Scientist: This site on the PAZ domain of human Piwi-like protein 1 mixes greasy aromatic rings with acids and lysines. How can an antibody cover the former while satisfying the charges?

The target is: TVLDFMFNFYHQTEEHKFQEQVSKELIGLVVLTKYNNKTYRVDDIDWDQNPKSTFKKADGSEVSFLEYYRKQYNQEITDLKQPVLVSQPKRRRGPGGTLPGPAMLIPELCYLTG

The starting Fv is: VH: QVQLVQSGAEVKKPGSSVKVSCKASGYISSGSPVSWVRQAPGQGLEWMGRILPSRGTTNYAQKFQGRVTITADKSTSTAYMELSSLRSEDTAVYYCARWPPWTPRGISEEYWGQGTTVTVSS VL: QSVLTQPPSASGTPGQRVTISCSGSSSNFGYADVNWYQQLPGTAPKLLIYDDDERERGVPDRFSGSKSGTSASLAISGLQSEDEADYYCAAFIHSLRIWVFGGGIKLTVL

Predicted starting complex, target first:
Amino acid sequence: TVLDFMFNFYHQTEEHKFQEQVSKELIGLVVLTKYNNKTYRVDDIDWDQNPKSTFKKADGSEVSFLEYYRKQYNQEITDLKQPVLVSQPKRRRGPGGTLPGPAMLIPELCYLTG
Amino acid sequence: QVQLVQSGAEVKKPGSSVKVSCKASGYISSGSPVSWVRQAPGQGLEWMGRILPSRGTTNYAQKFQGRVTITADKSTSTAYMELSSLRSEDTAVYYCARWPPWTPRGISEEYWGQGTTVTVSS
Amino acid sequence: QSVLTQPPSASGTPGQRVTISCSGSSSNFGYADVNWYQQLPGTAPKLLIYDDDERERGVPDRFSGSKSGTSASLAISGLQSEDEADYYCAAFIHSLRIWVFGGGIKLTVL
Repeated sequence: TVLDFMFNFYHQTEEHKFQEQVSKELIGLVVLTKYNNKTYRVDDIDWDQNPKSTFKKADGSEVSFLEYYRKQYNQEITDLKQPVLVSQPKRRRGPGGTLPGPAMLIPELCYLTG
Repeated sequence: QVQLVQSGAEVKKPGSSVKVSCKASGYISSGSPVSWVRQAPGQGLEWMGRILPSRGTTNYAQKFQGRVTITADKSTSTAYMELSSLRSEDTAVYYCARWPPWTPRGISEEYWGQGTTVTVSS
Repeated sequence: QSVLTQPPSASGTPGQRVTISCSGSSSNFGYADVNWYQQLPGTAPKLLIYDDDERERGVPDRFSGSKSGTSASLAISGLQSEDEADYYCAAFIHSLRIWVFGGGIKLTVL
């Protein structure tokens, strides 16, 4: 998983430079979500969020990433301190659509594609 | 070794503004937020707000929304807190602090500045 | 105003175990991340416990944190005279991305 990569990369870096250096390795890569097999480019890492962070659903209700992935995809997130990956949407290439907001991804639930 | 060094004490009149600086004298990740916390004489700690220097994003406590502006200059490793429309109850010691970022081993390097006394007197 | 409540004071004698409490409002406290701070007179606060129960580097293991329901606790075992200080809990409110401090508790070592 991307989380496993981050753990292994940590042992190769100076502790105080970890965030900067792992960001250089991950930003620009393509990841595969294990629960629906979709690909996303990692555009940023949000170090200020984790699975306990909340967001607003379209209906105005507020839910954590932890609860969202459990309910929506039957996925249990086990590391509650990991950061969140950000993937910006591509422009829509068909008629009638609006651009979605950024996808927020959990490293534990993503594989690197190389 | 990292130290956070804050600007010197200030005496201000009601209605004016104060801008306190907080400079890091060592390496700190730009992904490490800078928070501002104040403490009035004989009172508890009060969190005012923070900035994430890597993104420039800020979050403010509701009490200070509209009066506080927190900024950062990554090139000089300096954060600033500006509080406007000062009142006597803003008399306090103002601290900056940098919370450590997440790593697989947890956190290890929270740093606090020495504090800046701001006195607001009429 | 603070959404975290701490008793104003506590006391203990050297060698005892003392527990310092912090209570949140009923909404969202169970999801908050709680930190504990020690403040000696005339000094900046010092982080002791982060993420509810993780000890900051260099903090003696006689300090421990826990959280259950709407309450968080800091326990100090083997109480020493230098533990006489003010102690603050702080909670991170994920929906607002802000921290809130409790009112603080003065610990006296008799």

Colleague: Structures and outcomes here are computed, not measured, with each swap's effect inferred from a score for the predicted interface. Numbering is sequential along each chain. Antibody residues carry VH or VL; the rest are the target's. Each round is compared with the reference, the best design so far.

Scientist: VH P101, in CDR-H3, rests against Q19. What does VH P101R do?

Colleague: It is predicted to be neutral. Arginine hydrogen-bonds to Q19 and the H16 backbone, but losses elsewhere may offset that.

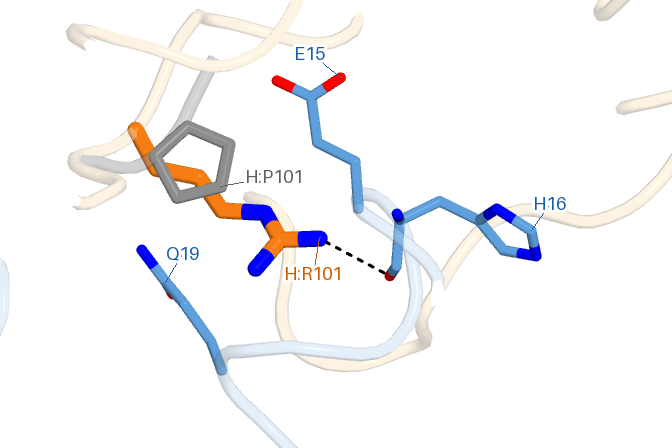
VH P101R near E15, H16 and Q19, with the old side chain gray, the new orange and target residues blue. Here and below, any dashes link polar atoms that lie close in one sampled model; the discussion ignores those that don't recur across predictions.

Scientist: And VH P101L, at that same Q19 contact?

Colleague: Neutral too. Leucine simply takes over the packing on Q19.

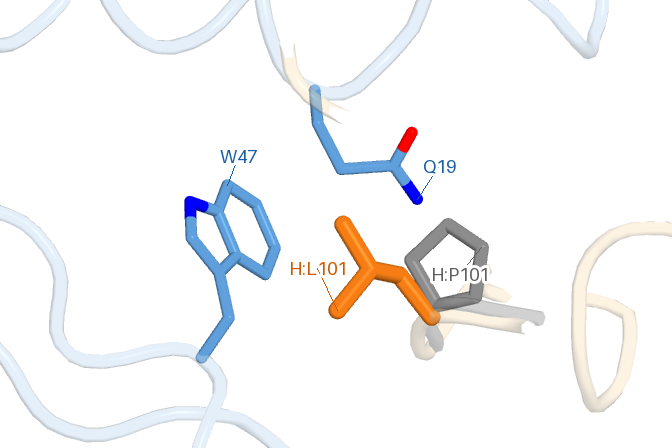
VH P101L beside Q19 and W47.

Scientist: In CDR-H2, VH L52 touches D48. What about VH L52N?

Colleague: It is probably inferior by the score. Asparagine hydrogen-bonds to D48, but CDR-H3 loses contacts with Q19 and F7, which may cost more.

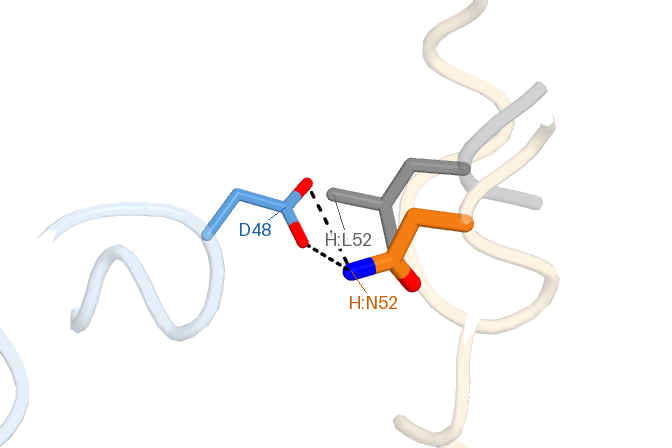
VH L52N beside D48.

Scientist: How does VH P101Q fare in place of the proline against Q19?

Colleague: It comes out level, so the start remains the reference. Its hydrogen bond to Q19 may only repay the cost of shedding water.

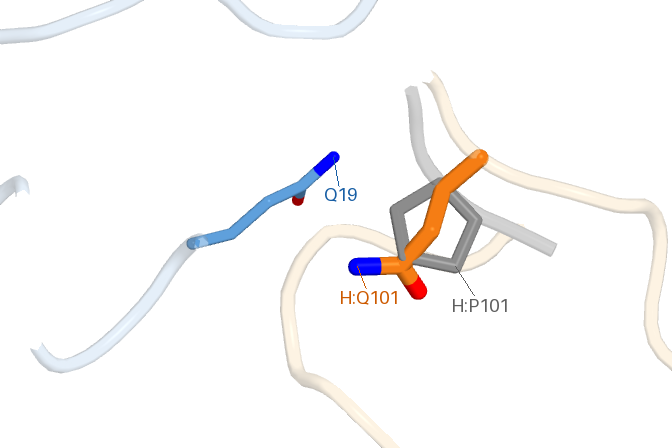
VH P101Q beside Q19.

Scientist: Next is VH G31Y/T103Y. The CDR-H1 glycine has no stable partner, while the CDR-H3 threonine meets Y10 and F18.

Colleague: The pair is predicted to be beneficial and becomes the reference. VH Y31 lies against Q19, E20 and W47, and VH Y103 against Y10, E15 and F18. The rings plausibly bury more surface, though neither can take sole credit.

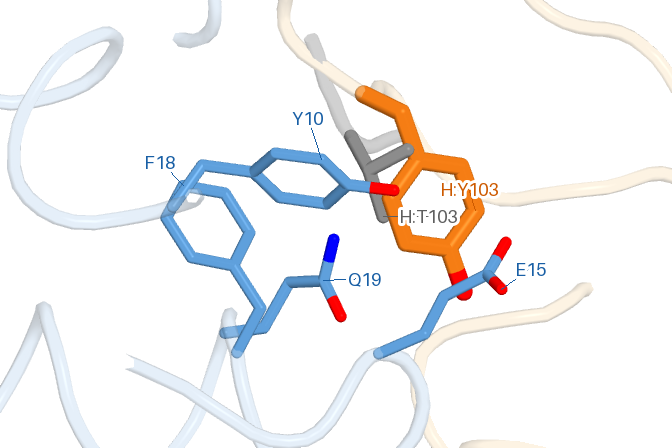
VH T103Y among Y10, E15, F18 and Q19.

Scientist: VH Y31G/R55K/Y103T undoes those swaps and replaces a CDR-H2 arginine that contacts D44, D46 and the I45 backbone. What happens?

Colleague: The result is neutral, and the reference keeps its tyrosines. Lysine retains just the D44 salt bridge. New bridges, VH R105 to E15 and VL E54 to K81, may compensate for the lost packing.

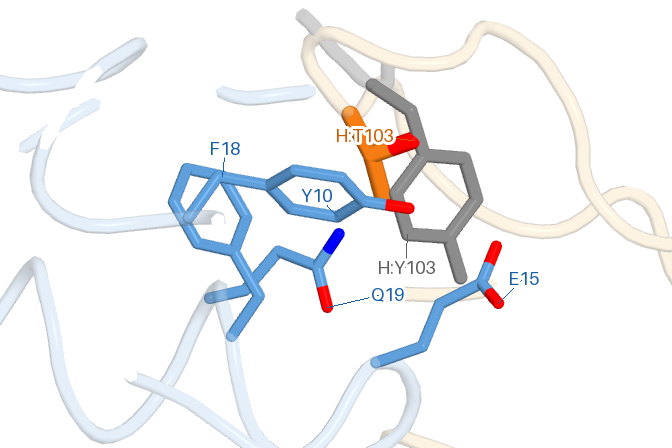
VH Y103T among Y10, E15, F18 and Q19.

Scientist: With both tyrosines present, does VH P101L compare differently with the proline on Q19?

Colleague: It is again predicted to be neutral. Leucine keeps that contact, while gains and losses nearby seem to cancel.

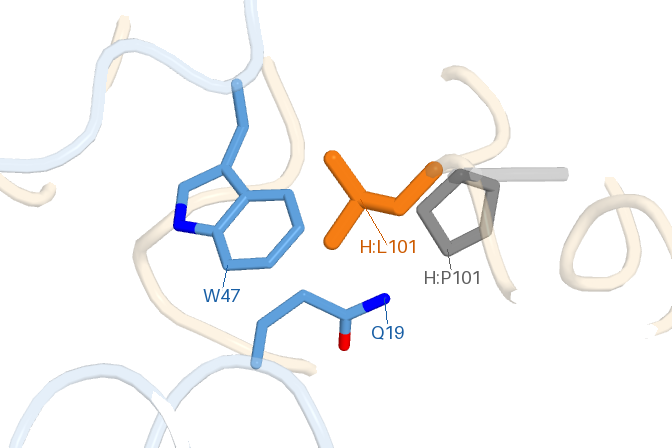
VH P101L with Q19 and W47.

Scientist: What about VH P104W with VL H94Y? The proline sits against F7, Y10 and F18, and the CDR-L3 histidine against K52 and S53.

Colleague: Together they are inferior by the score. Tyrosine adds a hydrogen bond to N50, but tryptophan misses F18, and CDR-H2 loses contacts. The extra bulk may shift the fit.

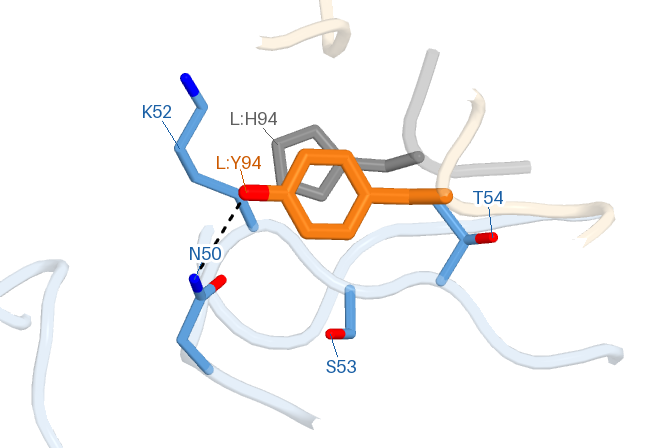
VL H94Y near N50, K52, S53 and T54.

Scientist: Then comes VH L52V/W99E with VL Y31L. The old leucine touches D48, the CDR-H3 tryptophan has no lasting target contact, and the CDR-L1 tyrosine only grazes K52, S64, L66 and E67.

Colleague: This set is superior by the score and is carried forward. Valine still meets D48, glutamate finds no steady partner, and VL L31 packs against K52, hydrogen-bonding to it through its own backbone. That closer fit may help, but the swaps' contributions can't be separated.

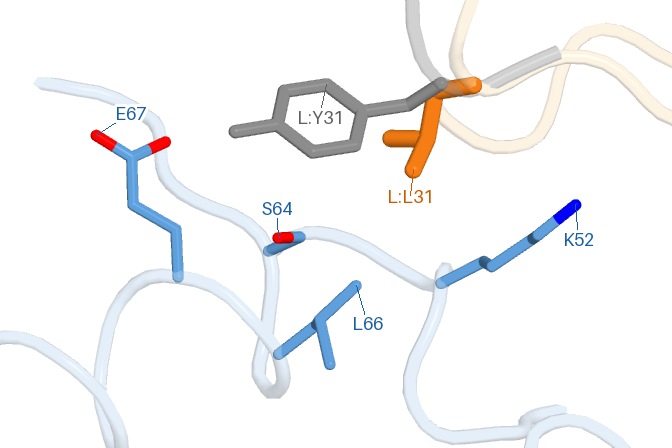
VL Y31L near K52, S64, L66 and E67.

Scientist: And if VL L31Q replaces that leucine on K52?

Colleague: The prediction is neutral. The packing goes while the backbone bond stays, suggesting that this side chain matters little.

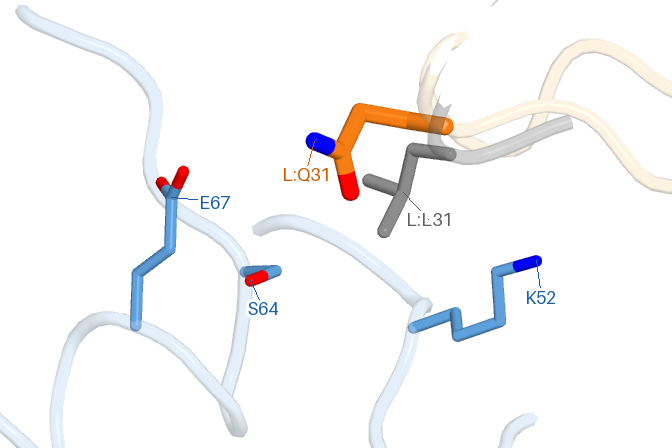
VL L31Q near K52, S64 and E67.

Scientist: What of VH Y31S/W102L? The tyrosine covers Q19, E20 and W47. The CDR-H3 tryptophan contacts F18, W47, K81, Q82 and P83, and hydrogen-bonds to the K81 backbone.

Colleague: That is predicted to be deleterious. Serine bonds to Q19 and still touches W47, but leucine reaches only D48. Losing the broad indole ring from its pocket is a likely cause, though serine may contribute.

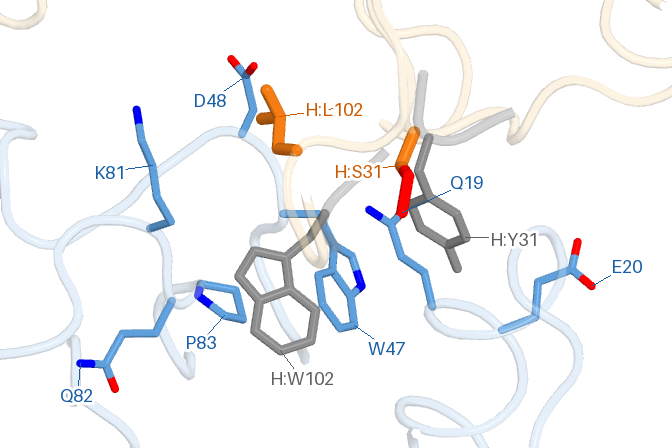
VH Y31S/W102L with Q19, E20, W47, D48, K81, Q82 and P83.

Scientist: VH P101 still leans on Q19. How does VH P101L fare in this reference?

Colleague: Here it is superior by the score, giving a new reference. Leucine still packs on Q19, while VH Y27 gains K17 and E20, and VH Y103 hydrogen-bonds to E15. Since the swap is neutral in earlier backgrounds, its value seems to depend on its surroundings; its own contact doesn't explain the gain.

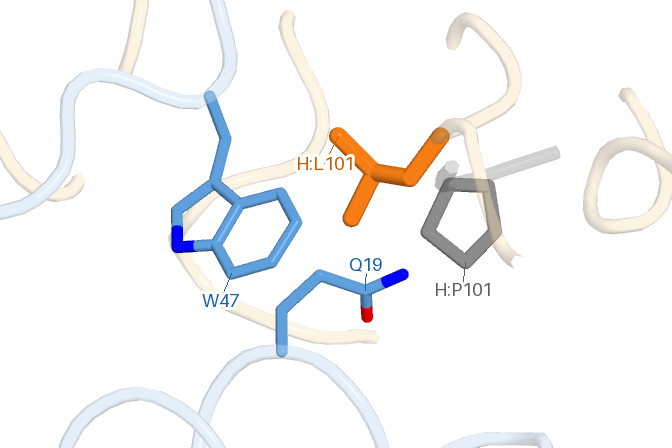
VH P101L next to Q19 and W47.

Scientist: Consider VH Y31G/L101Q/Y103T. It replaces that leucine on Q19, the tyrosine on Q19, E20 and W47, and the tyrosine on Y10, E15 and F18.

Colleague: It is far inferior by the score. Glutamine bonds to Q19, but glycine holds nothing and threonine loses E15. Similar swaps are neutral in earlier rounds, so these positions may support one another.

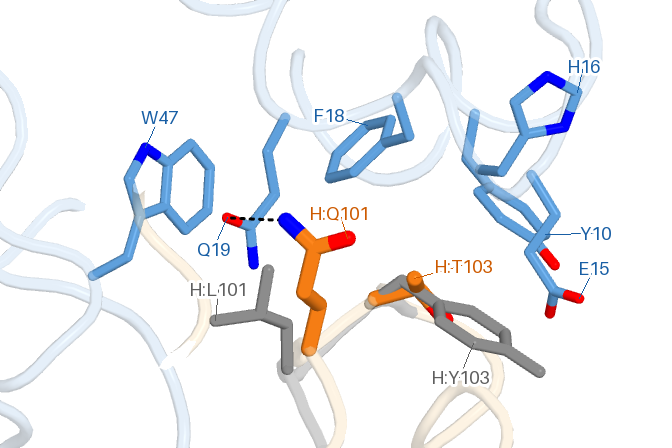
VH L101Q/Y103T with Y10, E15, H16, F18, Q19 and W47.

Scientist: And VH L101F/P104Y, where leucine meets Q19 and proline meets F7, Y10 and F18?

Colleague: The pair is predicted to be deleterious. Phenylalanine adds W47, and tyrosine makes a backbone hydrogen bond to Y10 but loses F18. Both large replacements for VH P104 give up F18, hinting that compact proline fits better, although neither appears alone.

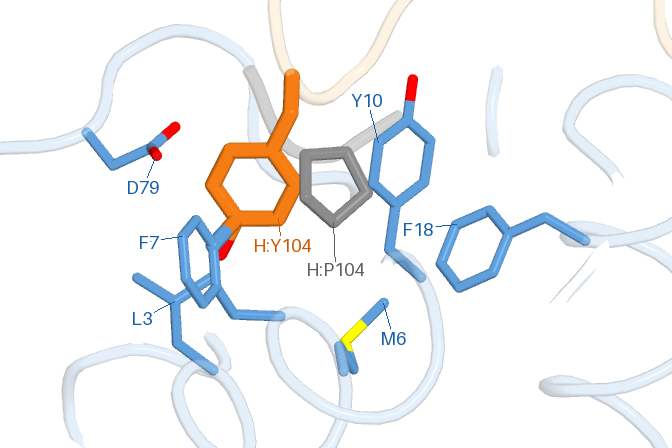
VH P104Y among L3, M6, F7, Y10, F18 and D79.

Scientist: VL L31Y restores tyrosine where leucine touches K52. What follows?

Colleague: The score is essentially unchanged, so leucine stays. Tyrosine makes a backbone bond to K52, again suggesting a tolerant position.

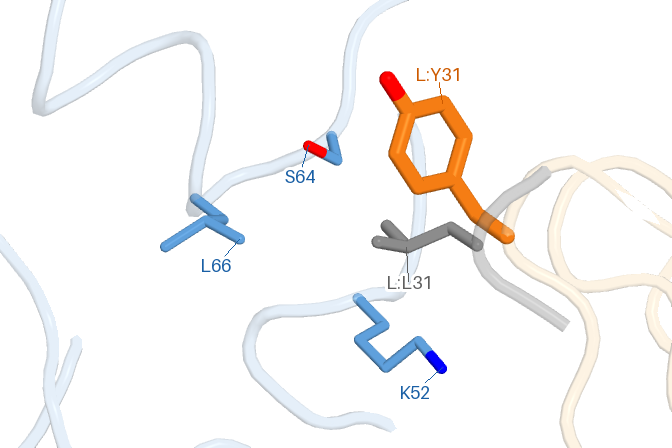
VL L31Y near K52, S64 and L66.

Scientist: Which design is best overall?

Colleague: The one carrying VH G31Y/L52V/W99E/P101L/T103Y and VL Y31L. It is far superior to the start by the score, with a confidently predicted interface.

Its sequence is: VH: QVQLVQSGAEVKKPGSSVKVSCKASGYISSYSPVSWVRQAPGQGLEWMGRIVPSRGTTNYAQKFQGRVTITADKSTSTAYMELSSLRSEDTAVYYCAREPLWYPRGISEEYWGQGTTVTVSS VL: QSVLTQPPSASGTPGQRVTISCSGSSSNFGLADVNWYQQLPGTAPKLLIYDDDERERGVPDRFSGSKSGTSASLAISGLQSEDEADYYCAAFIHSLRIWVFGGGIKLTVL

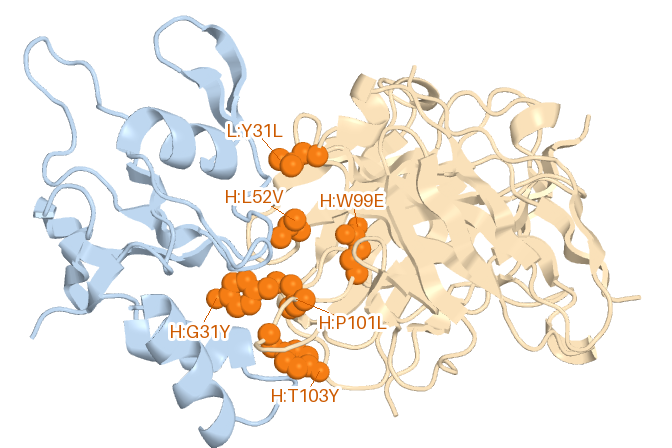
The final complex, target pale blue and binder pale orange, with side chains changed from the start as orange spheres.

Scientist: So what does this target want from a binder?

Colleague: The predictions favor a CDR-H3 shaped to the aromatic patch: a broad tryptophan at VH 102 reaching F7, F18, W47 and P83, and a compact proline at VH 104. They favor tyrosines at VH 31 and VH 103 together with leucine at VH 101, as a set. Around that core, the modelled interface keeps complementary charges, with VH R50 and VH R55 facing D48, D44 and D46, and VL D33 and VL D51 facing the lysines K52 and K81. VH 52 seems to suit a nonpolar side chain over asparagine, while VL 31 is permissive.

The combinations to avoid are those that shrink VH W102, enlarge VH P104 or strip out the tyrosines and leucine together. An extra hydrogen bond alone is no reliable route to better predicted binding.